# Editing a nanobody against DinB

The target was the damage-inducible protein DinB from Hyphomicrobiales, or possibly one domain of it. The site was a largely helical surface bordered by loops. All structures and binding effects described here, however plausible, were predicted and not measured.

Target sequence: MSILLQKLYGYHAWANSDLFDKLGTLDQDQHKVELRTAVRLINHSYVVARIFAAHLTGGQHGYTSDNTDETPALDELSAAVTSSDQWYLDYLRGVSPEKLAEAIPFTFTDGDKGYMTREEMLTHVALHGGYHRGEVGRILWQLSVTPPWDTFAVYLHRSEPPRRQQGGKQSIRA

Starting nanobody: DVQLQESGGGLVQAGGSLRLSCAASGSISSFFDTGWWRQAPGKEREFVARISDLGTTGLADSVKGRFTISIDSAENTLALQMNRLKPEDTAVYYCFALWIRFYWGQGTQVTVSS

Backbone model:
């Protein structure tokens, strides 16, 4: 069990949900092109997450590329991402440290060969998600919409408020 | 192409129970998710329940404690056990499977009379 990876995926799930909430506030008719672009970026992250879920478990994923030809509806993608994020949290609760350190050979969707430990795969999926959330944040800025303020440091202090007490002295009167 | 077929809908009095089933053309346990959405007249469709390929389940808040989702591996069917039904549960219930895309069944009507 990796406590850090569990916190990282708690953040990953929170940040994805936060982003979908923000995208849900956009007028879909007024911002159709920008919303489609954002959805396609997140769908790519989702597809990569499902591909690596298959590699982590020795299963199948069915994808022939790193995105889909069809663009899902926002509510469908939100449901799929929420489910995938929960899958990763469930996986992390069950995986042993020995399995996390085990290196797994795999094939990328373009046919290239890969070799990564499970913990490297898990780290990649979270970092990859953050990479594309940043691109969506850029789209939001171009629309004069403030992106969510949802970095990992913010997550840690929101989910574990006593951390602020450890970093600074608090008045005894409270 | 994935094909889904629902059964088990019908008319039931409030407080009653109903069991929906969904048969799939492929192995239900191999999809990323399978589950149920519903749509009441004049409303947008809404999520009801899902079960993942790890066997973990998710339920909408409005049905938690009343509905149970499961897979019958021997019958290769997805089931939704609906207990303590309320009139607001009246809707067309759609089975879904999530693989490389969403696949939907034709829907089955559930009507809960007061």

The nanobody's CDR1 lay near target R50 and S83, CDR2 met target W87 and D90, and CDR3 stretched from target G62 to E76 and A80. Each step edited the current lead, meaning the best design so far.

## Step 1: F96Q/W99G

In CDR3, F96 had no steady target contact, while W99 rested on target H61 and G62. Predicted affinity increased, and this variant became the current lead.

Q96 only grazed target E76, and G99 target Y63. Binder F102 gained target Y46 and P72, while binder F32 lost target H61. Together, the edits may have let CDR3 settle differently.

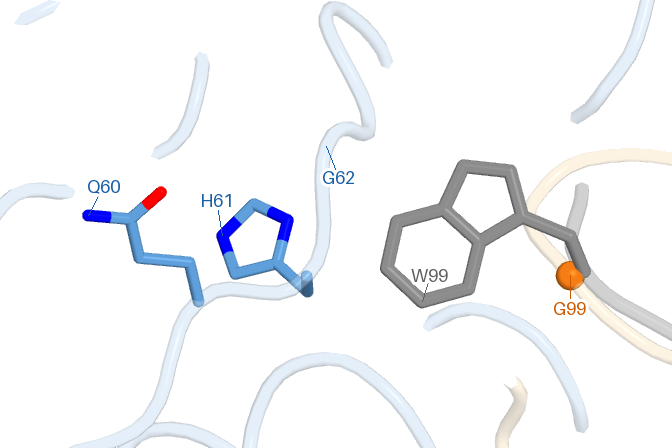
W99G beside target Q60, H61 and G62, with the old side chain in gray, the new residue in orange and target residues in blue. Throughout, dashed lines are the polar contacts of just the one model drawn; a bond that most other predictions lack is treated as absent in the text.

## Step 2: L98P/F102E

CDR3's L98 touched target A80, and F102 lay against target Y46, P72, E76 and A80. The result was a large predicted loss.

The nanobody could not be placed reliably. Proline may have distorted the loop, or glutamate may have been repelled by target E76.

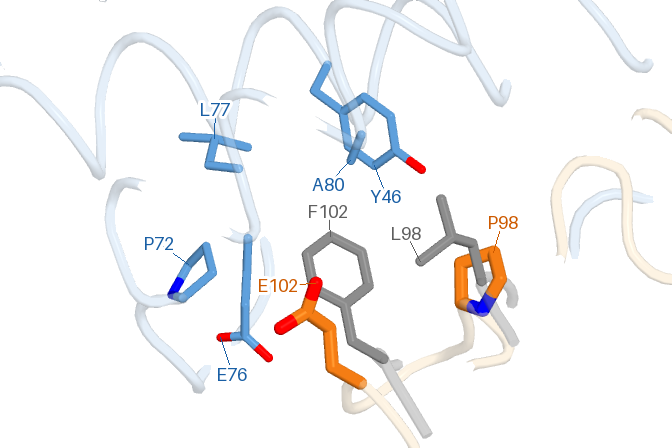
L98P/F102E overlaid on the lead's pose, with target Y46, P72, E76 and A80.

## Step 3: F32H/F102V

F32 in CDR1 leaned on target R50, while binder F102 covered the patch around target Y46 and P72. Predicted binding was sharply reduced.

No dependable binding geometry emerged. Polar histidine and short valine both offered less nonpolar surface, which perhaps weakened packing.

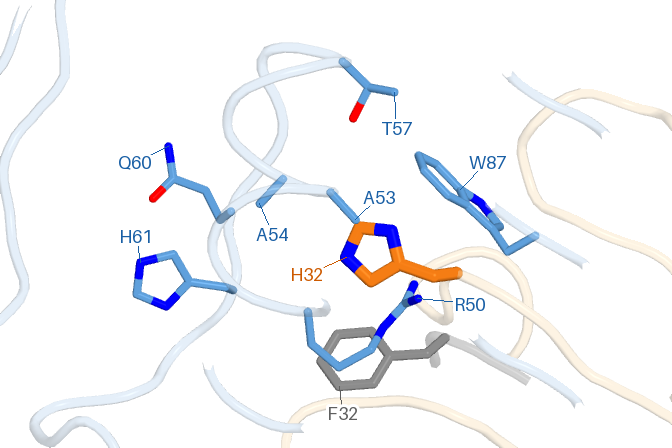
F32H near target R50, H61 and W87.

## Step 4: F32N/L54I

Binder F32 contacted target R50, and L54 in CDR2 nestled against target W87, D90 and Y91. The pair was computed to be highly unfavorable.

The new contacts were uncertain. Either asparagine's polarity or isoleucine's different branching could have spoiled the fit.

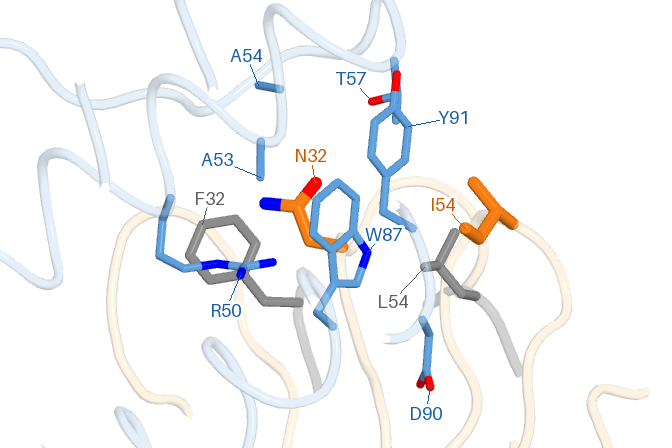
F32N/L54I with target R50, W87, D90 and Y91.

## Step 5: D53I/I100F

CDR2's D53 hydrogen-bonded to target W87, and CDR3's I100 sat against target G62 and Y63. Predicted affinity decreased steeply.

The model gave no trustworthy placement. Isoleucine's side chain cannot accept a hydrogen bond, and phenylalanine may have crowded the target loop.

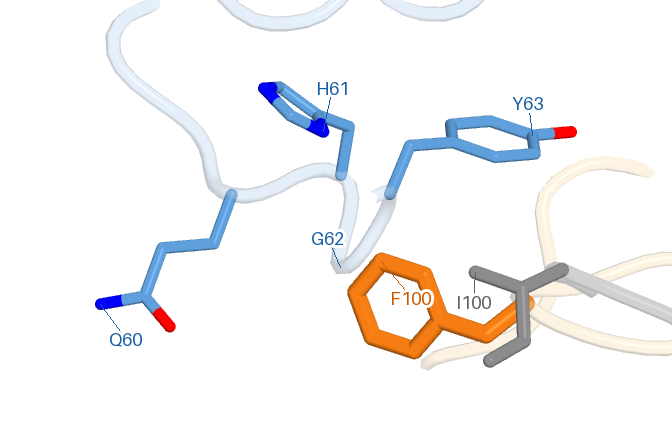
I100F superimposed on the lead's pose, beside target G62 and Y63.

## Step 6: D33T

D33 in CDR1 both touched and hydrogen-bonded to target S83. This single edit was predicted to be very harmful.

The binding orientation became uncertain. Threonine can also form hydrogen bonds, so aspartate's reach or charge probably mattered.

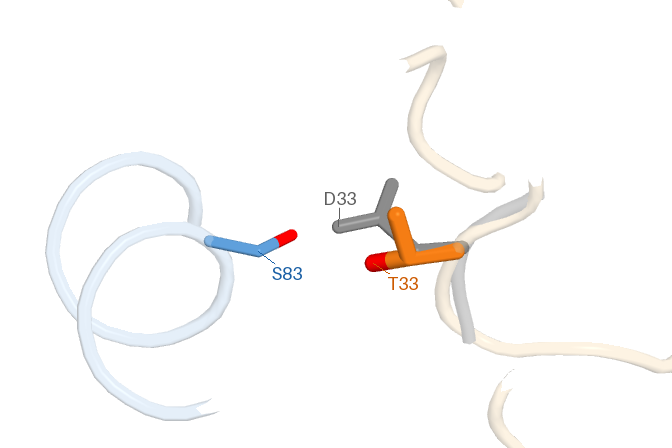
D33T overlaid on the lead's pose, next to target S83.

## Step 7: F32L/L98G

Binder F32 and L98 met target R50 and A80, respectively. A large predicted loss followed.

No reliable complex was obtained. Both edits removed nonpolar bulk, and glycine may also have loosened CDR3.

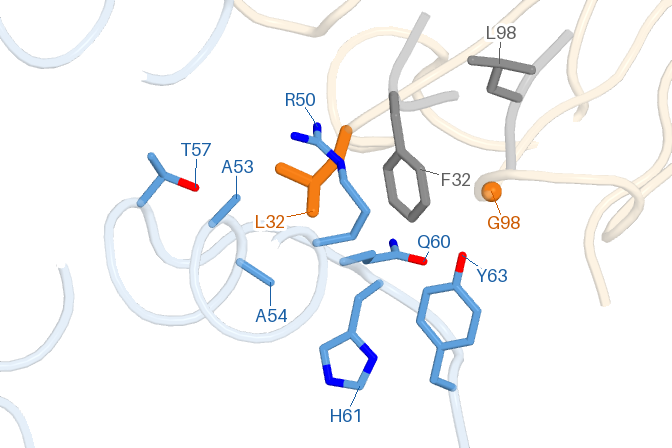
F32L/L98G with target R50, H61 and Y63.

## Step 8: I100L/F102L

Binder I100 contacted target G62 and Y63, while binder F102 spanned target Y46, P72, E76 and A80. Predicted binding was greatly reduced.

L100 kept both partners and added a backbone hydrogen bond to target Y63, but L102 retained only target E76. Losing the aromatic ring's broad contact was a plausible cause, although neither edit was tested alone.

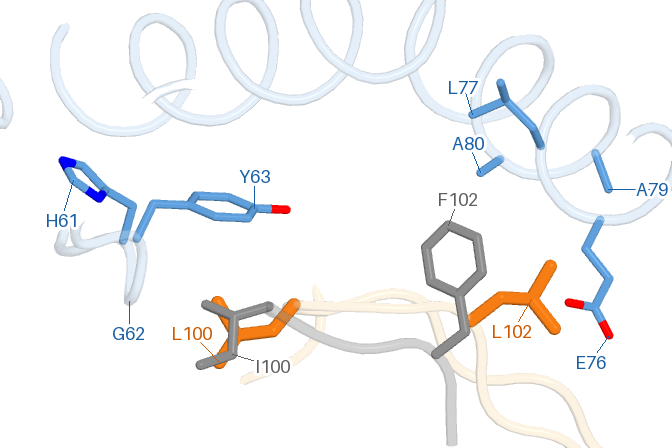
I100L/F102L with target G62, Y63, E76 and A80.

## Step 9: S52R/G99I

S52 in CDR2 just brushed target W87, as G99 in CDR3 did target Y63. The combination was computed to be strongly unfavorable.

Its placement was unresolved. Lightly contacting positions need not have spare room, and either larger side chain might have caused crowding.

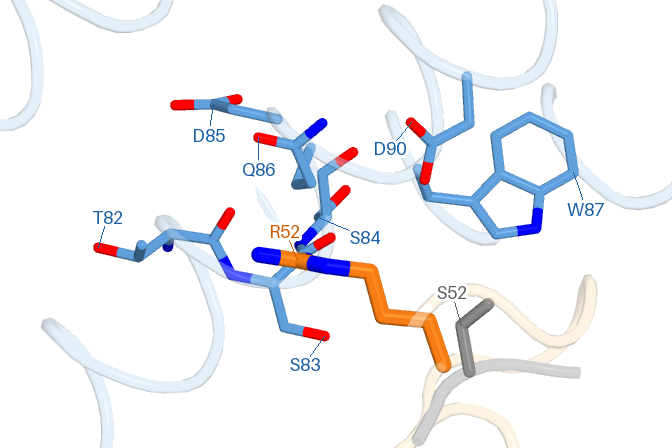
S52R superimposed on the lead's pose, near target S83, Q86, W87 and D90.

## Step 10: D33I/Q96S

Binder D33 formed a hydrogen bond with target S83, while binder Q96 skimmed target E76. Predicted affinity decreased substantially.

New contacts could not be assigned with confidence. Removing the aspartate may have been enough, as in step 6, though Q96S could have contributed.

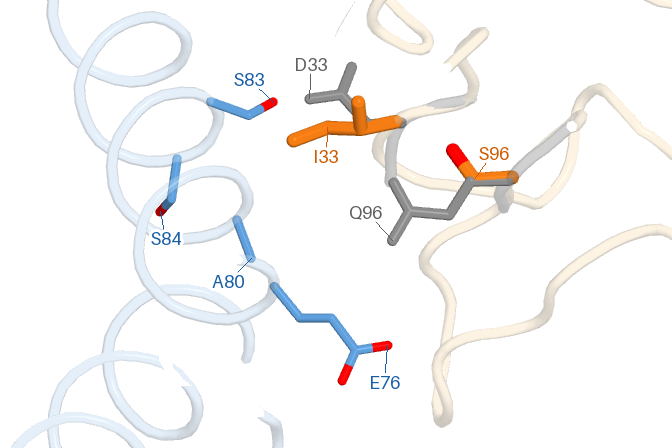
D33I/Q96S overlaid on the lead's pose, with target E76 and S83.

## Step 11: T34V/I100V

T34 in CDR1 lacked a steady target partner, and binder I100 lay on target G62 and Y63. Predicted binding was improved, so both edits entered the current lead.

V34 likewise made no steady contact, and V100 kept the same partners. The contacts did not explain the gain.

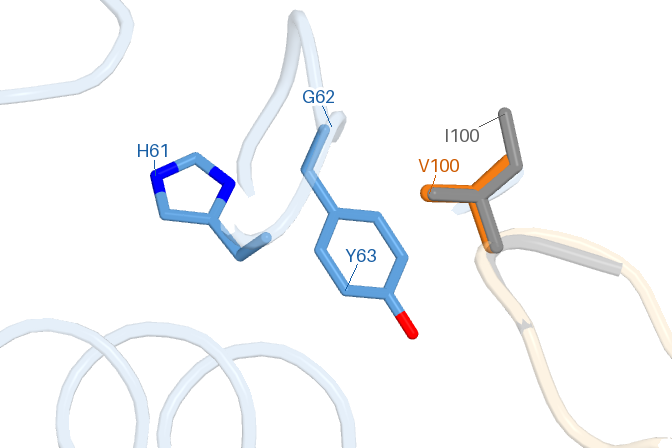
I100V beside target H61, G62 and Y63.

## Step 12: D53W/R101K

Binder D53 hydrogen-bonded to target W87, and CDR3's R101 formed a salt bridge with target E70. These edits were predicted to be severely harmful.

No convincing arrangement was found. Lysine preserved the positive charge, making bulky tryptophan in place of a small hydrogen-bond acceptor the likelier, but unproven, cause.

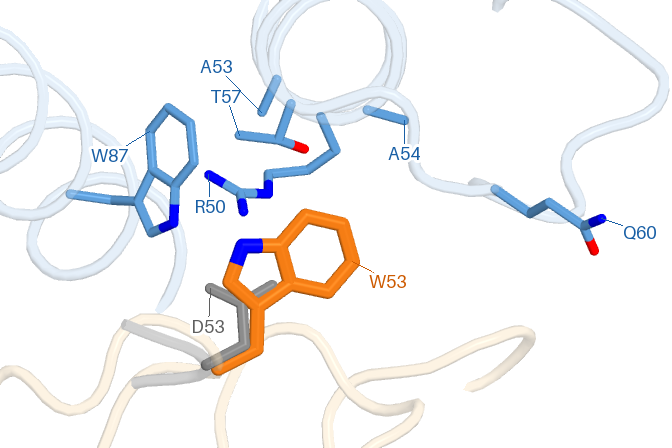
D53W superimposed on the lead's pose, near target R50, T57 and W87.

## Step 13: F32M/L54G

In the current lead, F32 touched target R50, H61 and Y63, and L54 touched target W87 and Y91. The predicted loss was large.

M32 reached target Y46, R50, S83 and S84, but G54 had no steady partner. Binder R50 and T56 lost their packing against target S83 and D90, and binder D53 lost its hydrogen bond. This suggested a wider loosening of CDR2.

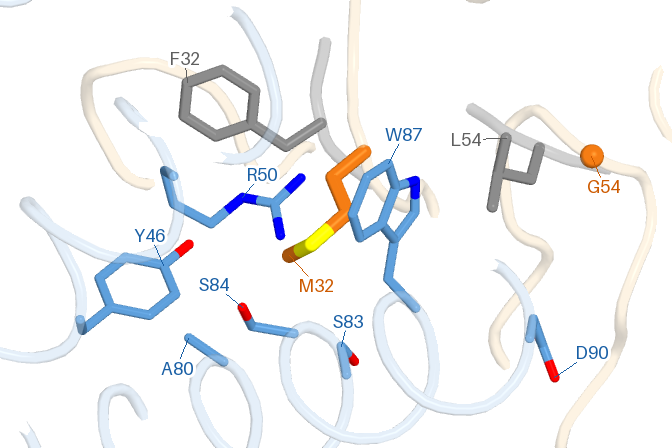
F32M/L54G with target Y46, R50, S83 and W87.

## Step 14: R50F

The binder's own R50, in CDR2, hydrogen-bonded to the backbone of target A79 and rested against target S83. Predicted affinity decreased sharply.

The variant had no dependable placement. Phenylalanine probably could not replace arginine's charge and long hydrogen-bonding reach.

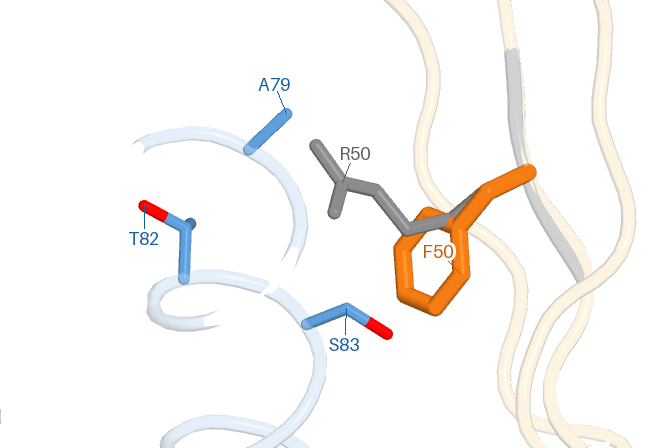
Binder R50F overlaid on the lead's pose, beside target A79, T82 and S83.

## Step 15: F32T/V100E

Binder F32 contacted target R50, H61 and Y63, and binder V100 met target G62 and Y63. The pair was computed to be very unfavorable.

T32 hydrogen-bonded to target R50 and touched target W87. E100 kept target G62 and made a backbone hydrogen bond to target Y63. Binder R50 traded target S83 for a salt bridge with target D90, and binder F102 gained target L77, but binder D33 and W104 lost hydrogen bonds to target S83 and E76. The new polar contacts may not have repaid the cost of shedding water and rearranging the interface.

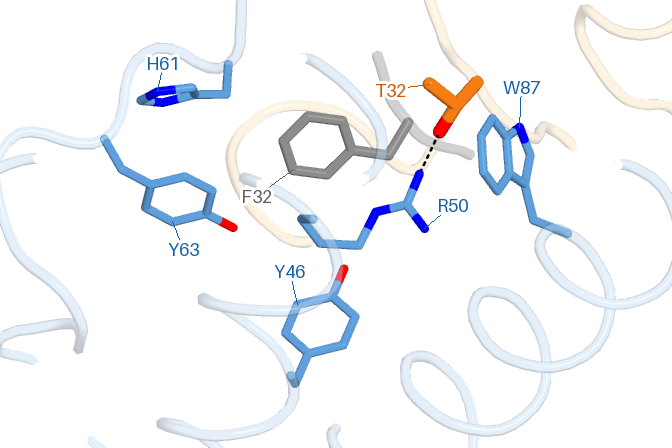
F32T among target Y46, R50, Y63 and W87.

## Step 16: R101S

Binder R101 was salt-bridged to target E70. The edit gave a predicted gain and was carried into the current lead.

S101 had no steady target contact. Binder F32 left target Y63 and gained target Y46, S83 and S84, while target S83 lost its hydrogen bond with binder D33 and its packing with binder R50. Releasing the salt bridge may have allowed better seating overall.

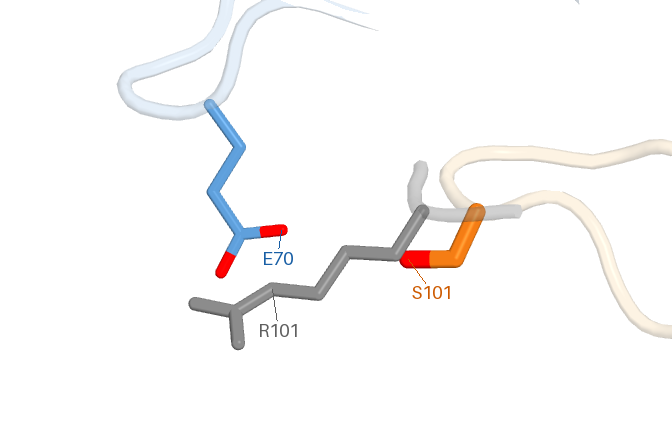
R101S with target E70.

## What the predictions favored

The best design came from step 16 and carried T34V/F96Q/W99G/I100V/R101S. Its predicted binding was greatly improved over the start, and its interface was modelled with confidence.

Final nanobody: DVQLQESGGGLVQAGGSLRLSCAASGSISSFFDVGWWRQAPGKEREFVARISDLGTTGLADSVKGRFTISIDSAENTLALQMNRLKPEDTAVYYCQALGVSFYWGQGTQVTVSS

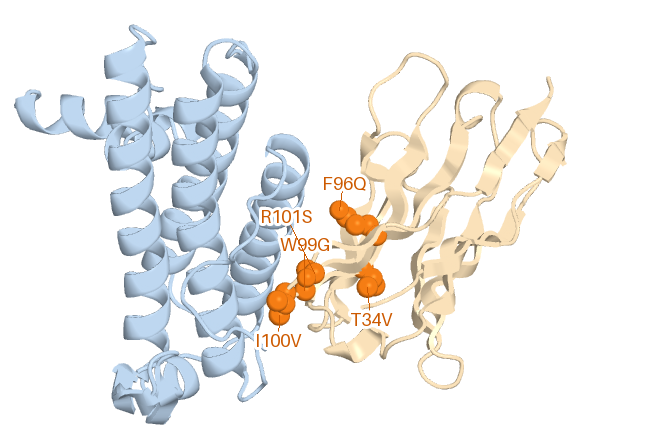
The final complex, with the target in pale blue, the binder in pale orange and side chains that differ from the start as orange spheres.

The predictions favored aromatic rings at binder F32, against target Y46, R50, S83 and S84, and at binder F102, against target Y46, P72, E76 and A80. Aliphatic residues extended this packing: L54 on target W87, D90 and Y91, L98 on target A80, and V100 on target G62 and Y63. These positions were edited only in pairs, so their individual preferences remained inferences.

Single edits supported keeping binder D33, beside target S83, and binder R50, which ended in a salt bridge with target D90. Binder D53 and T56 supplied hydrogen bonds to target W87 and D90, and at binder position 101 serine was preferred to arginine.

Overall, the predictions favored keeping these polar partners and avoiding smaller or more polar replacements for the two phenylalanines, even when a variant offered new hydrogen bonds.